Mutating a nanobody against an AlpA family phage regulatory protein

One glutamate stands out on this target, an AlpA family phage regulatory protein from Colwelliaceae. It sits near the start of a helix, where our binder, a 117-residue nanobody, gathers its CDR3 loop around it. Further along the helix, alanines and bulkier hydrophobic residues lead to an aspartate. All structures and effects described here come from computation, not experiment.

The target sequence: MTLSLNTPLILVRKKETLTQYGLGRSTFHARINEGLITPAVSLGDRAVAWPAHETQQVIAAMVAGKTKDEIKALVIALVDERQNLLEKL

The starting nanobody: EVQLVESGGGLVQTGGSLRLSCTASGSISKLLFMGWYRQVPGTQYELVAGIVSSGSAIYEDSVKGRFTISRDNAKNTLYLQMNSLKPEDTGMYYCAGLVSIFSPRSWGQGTQVTVSS

Residues are numbered sequentially along each chain, without an antibody numbering scheme. Every mutation is in the nanobody, and each variant is built on and compared with the baseline, the best design so far.

1. Does predicted binding survive F33→L, L98→G and R105→K intact? F33 in CDR1 rests on the target's A73. In CDR3, L98 lies against target E70, while R105 forms a salt bridge with E70 and a hydrogen bond to target T67. No, it weakens sharply, and the baseline stays. The variant has no reliable placement on the target. Glycine removes a whole side chain beside E70, which could be costly, but simultaneous mutations leave the cause open.

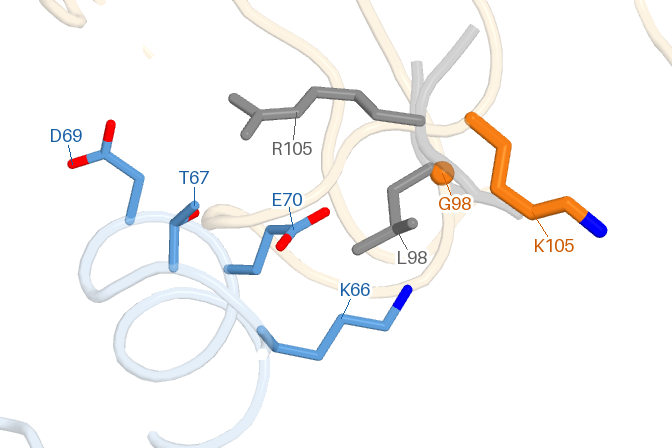
R105→K and L98→G, overlaid on the baseline pose near target K66, T67, D69 and E70, with old side chains gray, new ones orange and target residues blue. Dashes in these pictures mark polar contacts in a single prediction; some don't hold up in repeat predictions, and the text doesn't count them.

2. Does a CDR3 variant with L98→G, I101→V and F102→L lose predicted affinity? L98 covers the target's E70. I101 nestles among target A61, K66, E70 and L74, with a backbone hydrogen bond to K66, and F102 grazes target A60 and K66. Yes, a great deal, so these mutations are dropped. No dependable complex emerges. All three shrink hydrophobic side chains, so together they may leave the loop too little surface to press against the target.

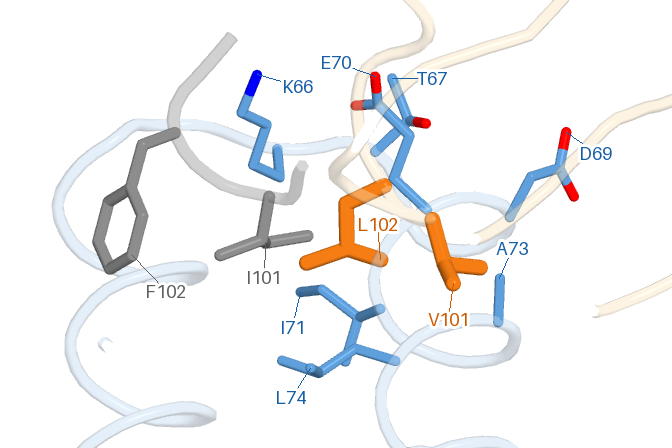
I101→V and F102→L, overlaid on the baseline pose near target K66, E70, A73 and L74.

3. Any predicted binding penalty from F102→E alone? This CDR3 phenylalanine only brushes the target's A60 and K66. Yes, a heavy one, and F102 stays. The variant finds no convincing binding position, which the loss of such slight contacts does not explain. Perhaps the ring supports the loop's shape, or a charge is unwelcome here.

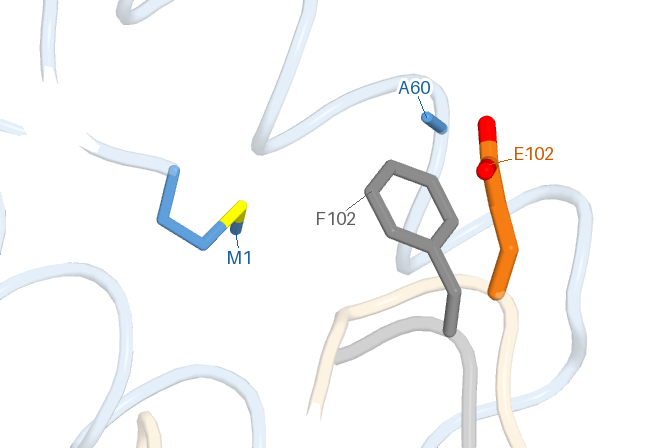
F102→E, with target M1 and A60.

4. What is the predicted effect of V52→L, S53→W and S56→F in CDR2? V52 sits on the target's A73 and I76, S53 skims target A77, and S56 hydrogen-bonds to target D80. Strongly unfavourable: binding suffers, and the baseline holds. Where this variant would sit is unclear. Every replacement is larger and phenylalanine lacks serine's hydroxyl, so crowding and a lost hydrogen bond are both plausible.

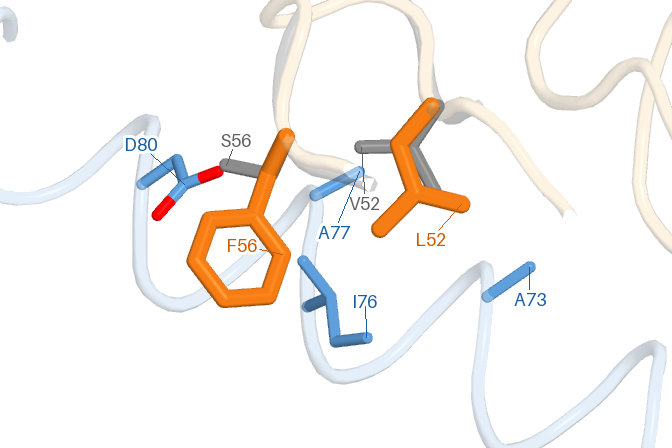
V52→L and S56→F, overlaid on the baseline pose near target A73, I76, A77 and D80.

5. Does modelled binding come through L98→Q intact? The CDR3 leucine lies against the target's E70. No, it falls steeply, and we keep L98. No trustworthy pose remains. A polar amide might seem a natural neighbour for an acid, but glutamate also has a hydrocarbon stem. Leucine may be covering that stem or bracing CDR3 in a way glutamine cannot.

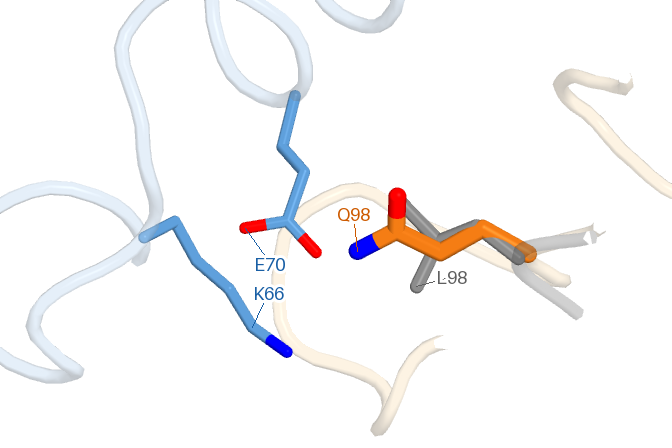
L98→Q, overlaid on the baseline pose near target K66 and E70.

6. Does the V52→D, S54→N and R105→H variant lose predicted affinity? In CDR2, V52 contacts the target's A73 and I76, and S54 hydrogen-bonds to target D80. In CDR3, R105 engages target T67 and E70. Yes, the loss is large, and nothing carries forward. The model cannot place this variant with confidence. Aspartate puts a charge against a hydrophobic patch, and histidine is shorter than arginine and mostly neutral. Either could hurt, and asparagine's part is unknown.

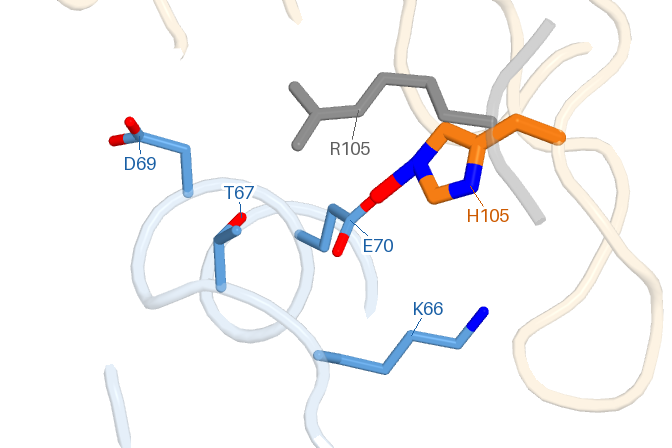
R105→H, with target K66, T67, D69 and E70.

7. Any predicted penalty from F33→L, I58→L and P104→E? F33 in CDR1 touches the target's A73, I58 in CDR2 touches target I76, and P104 in CDR3 just reaches target K66. None; it's a bonus, and all three enter the baseline. L33 keeps the A73 contact, and L58 meets both A73 and I76. E104 still only grazes K66, while the binder's R105 loses its packing against target E70. The leucines may fit the helix better, and an acid near a lysine may help, but no single mutation can claim the gain.

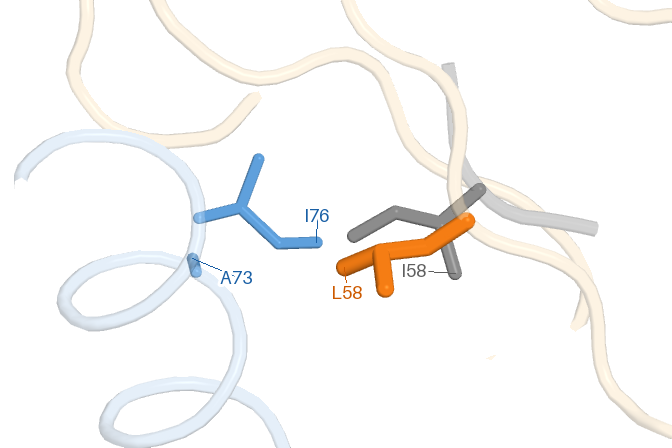
I58→L, with target A73 and I76.

8. How does R105→K on its own affect predicted binding? In the new baseline, this CDR3 arginine forms salt bridges with the target's D69 and E70. Favourably: binding improves, and K105 is carried forward. Lysine keeps both bridges and also lies snugly against E70. Its slimmer tip probably delivers the same charge with a closer fit. This mutation and F33→L were both in the first variant, so suspicion there now falls on L98→G.

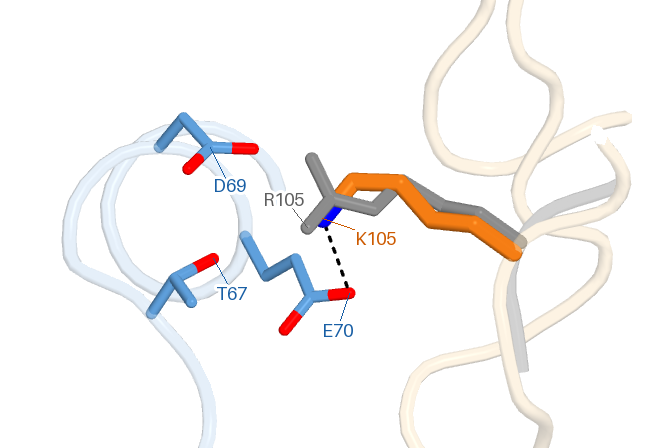
R105→K, with target T67, D69 and E70.

9. Does predicted binding survive L98→N intact? L98 in CDR3 still rests against the target's E70. No, it weakens drastically, and the baseline is unchanged. The variant has no credible docking position. Asparagine is close to leucine in shape but polar. Taken with glutamine and the glycine-containing variants, this suggests the position needs hydrophobic bulk.

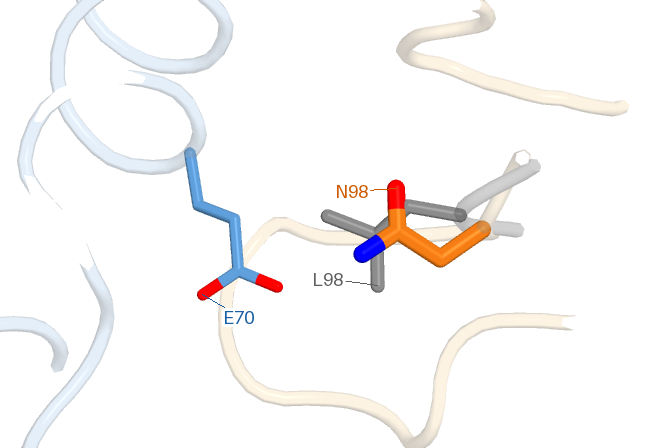
L98→N, overlaid on the baseline pose near target E70.

10. Does the I101→Y variant lose predicted affinity? This CDR3 isoleucine tucks between the target's A61, K66, E70 and L74, and its backbone hydrogen-bonds to K66. Yes, much of it, so I101 stays. The modelled complex becomes unreliable. A long, flat tyrosine probably cannot fit the space that isoleucine fills, and displacing the loop could break the backbone bond too.

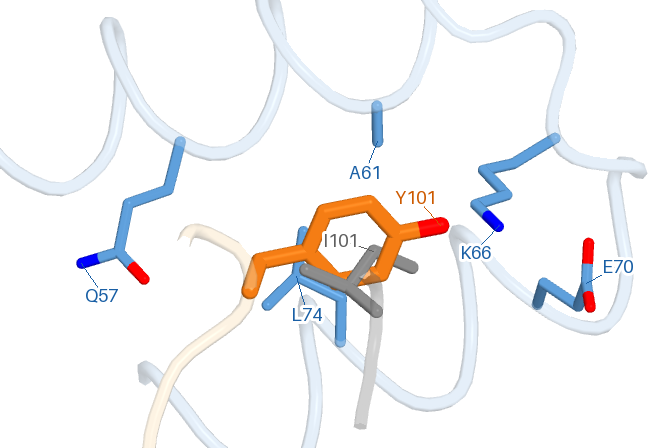
I101→Y, with target Q57, A61, K66, E70 and L74.

11. Any predicted binding penalty from V52→W? The CDR2 valine sits on the target's A73 and I76, and has so far changed only alongside other residues. Yes, a severe one, and the mutation is discarded. No well-defined pose is found. Alanine's tiny side chain lets a partner come close to the helix, and tryptophan's double ring may prevent that approach.

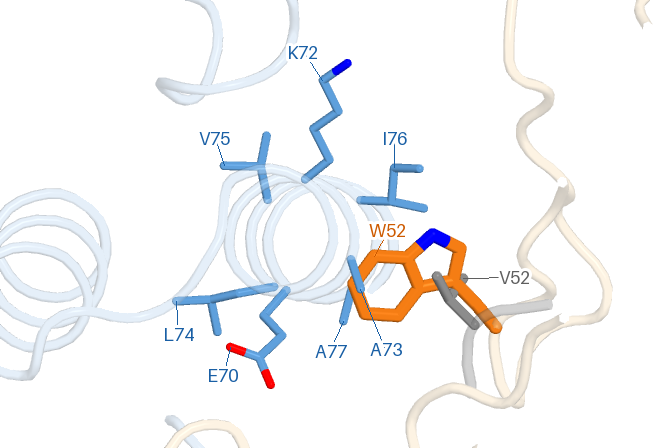
V52→W, overlaid on the baseline pose near the target helix, including A73, I76 and A77.

12. What does the reversal L58→I do to predicted binding? In the current baseline, L58 in CDR2 contacts the target's I76. The effect is neutral: binding is about the same, and L58 is retained. Isoleucine touches target A73 as well as I76, and the binder's V52 picks up target A77. Either isomer seems to supply enough hydrophobic surface, which hints that the seventh variant's gain owed more to its other mutations.

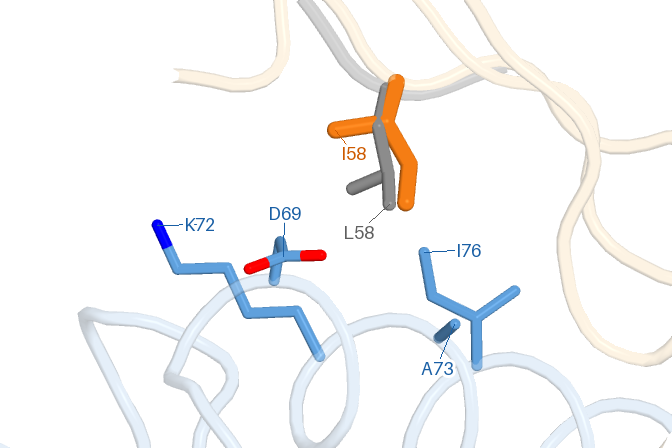
L58→I, with target D69, K72, A73 and I76.

13. Does modelled binding survive V52→S intact? Valine's branched side chain covers the target's A73 and I76 from CDR2. No, it drops a long way, and V52 remains. The variant lacks a believable binding position. Serine is too small to crowd anything, so the likelier problem is lost hydrophobic contact, with a hydroxyl left facing a nonpolar surface.

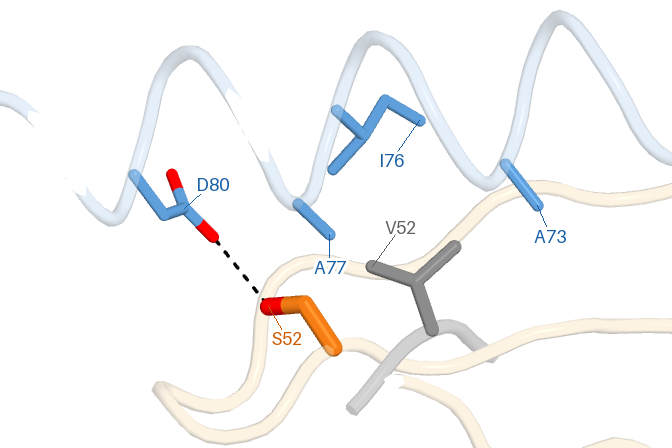
V52→S, with target A73, I76, A77 and D80.

14. Does the V52→M variant lose predicted affinity? Again, the residue replaced is the CDR2 valine against target A73 and I76. Yes, the loss is large, and the baseline stands. Its placement on the target is uncertain. Methionine is hydrophobic and flexible, but longer and unbranched. With tryptophan and serine also faring badly alone, the position appears to need valine's compact shape as well as its hydrophobicity.

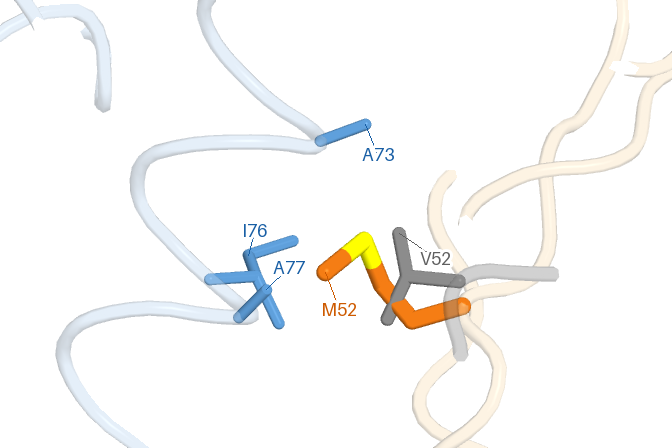
V52→M, overlaid on the baseline pose near target A73, I76 and A77.

15. Any predicted penalty from S54→T? This CDR2 serine leans on the target's D80 and hydrogen-bonds to it. None; it's a bonus, and T54 joins the baseline. Threonine touches target I76 as well as D80, though the hydrogen bond is gone. Elsewhere, the binder's L33 gains contact with target D69. The added methyl group probably extends the hydrophobic coverage of the helix enough to outweigh the lost bond.

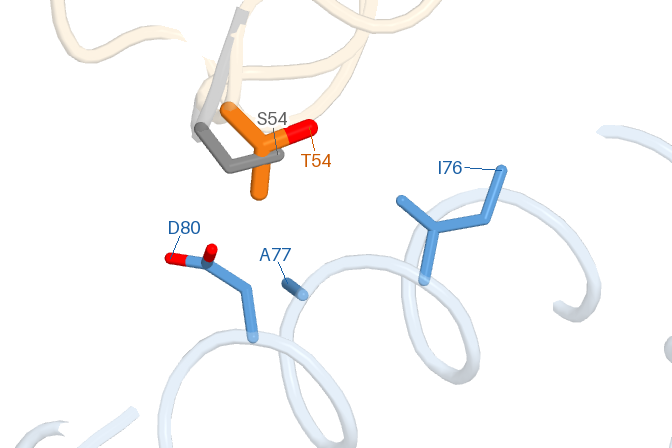
S54→T, with target I76, A77 and D80.

16. What is the predicted effect of L32→F? This CDR1 leucine lies on the target's A73 and L74. Unfavourable: binding suffers, and L32 stays. Phenylalanine keeps both contacts and adds target A77. The binder's T54 also reaches A77, and both T54 and S56 gain hydrogen bonds to target D80. However, T54 loses target I76, L33 loses target D69 and I101 loses target A61. The larger ring seems to shift the nanobody, trading away packing that matters more than the new bonds.

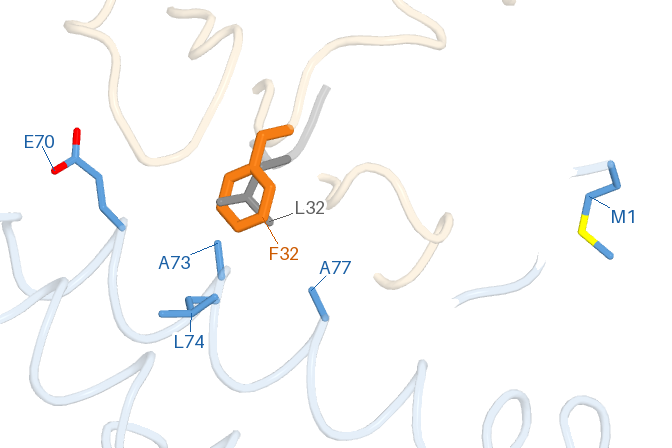
L32→F, with target M1, E70, A73, L74 and A77.

The best design overall comes from variant 15 and carries F33→L, S54→T, I58→L, P104→E and R105→K. It is predicted to bind far better than the starting nanobody, though its modelled interface is only moderately confident.

Its sequence: EVQLVESGGGLVQTGGSLRLSCTASGSISKLLLMGWYRQVPGTQYELVAGIVSTGSALYEDSVKGRFTISRDNAKNTLYLQMNSLKPEDTGMYYCAGLVSIFSEKSWGQGTQVTVSS

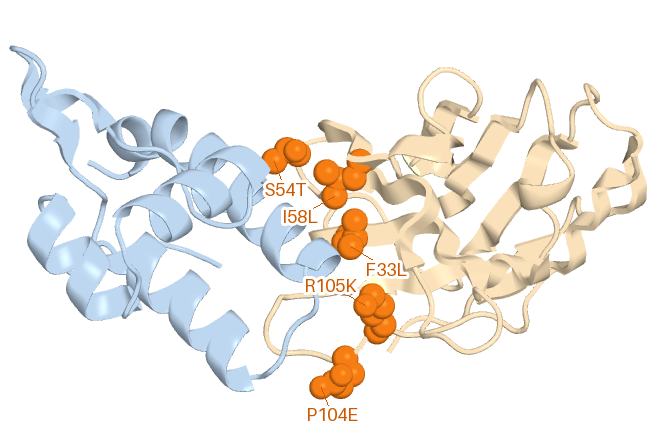
The final complex, with the target pale blue, the nanobody pale orange and side chains that differ from the start shown as orange spheres.

So what does this target want from a binder? Along its A73, L74 and I76, the predictions favor compact aliphatic side chains: leucine at binder positions 32 and 33, valine at 52, and leucine or isoleucine at 58. Threonine at 54 spans the target's I76 and D80.

Around the target's E70, they favor hydrophobic CDR3 residues next to complementary charges. The binder's L98 covers E70, I101 fills the space between target A61 and L74, and the backbones of I101 and S103 hydrogen-bond to target K66. In the final model, the binder's K105 pairs with target D69 and E70, and its E104 pairs with target K66, although E104 was never tested alone. Framework residues Y37 and L47 also meet target D69, with Y37 forming a hydrogen bond.

The predictions argue against aromatic rings at binder positions 32, 52 and 101, a longer or polar side chain at 52, polar replacements at 98, and an acid in place of F102. They favor preserving the close fit against the helix, even over extra hydrogen bonds to the target's D80.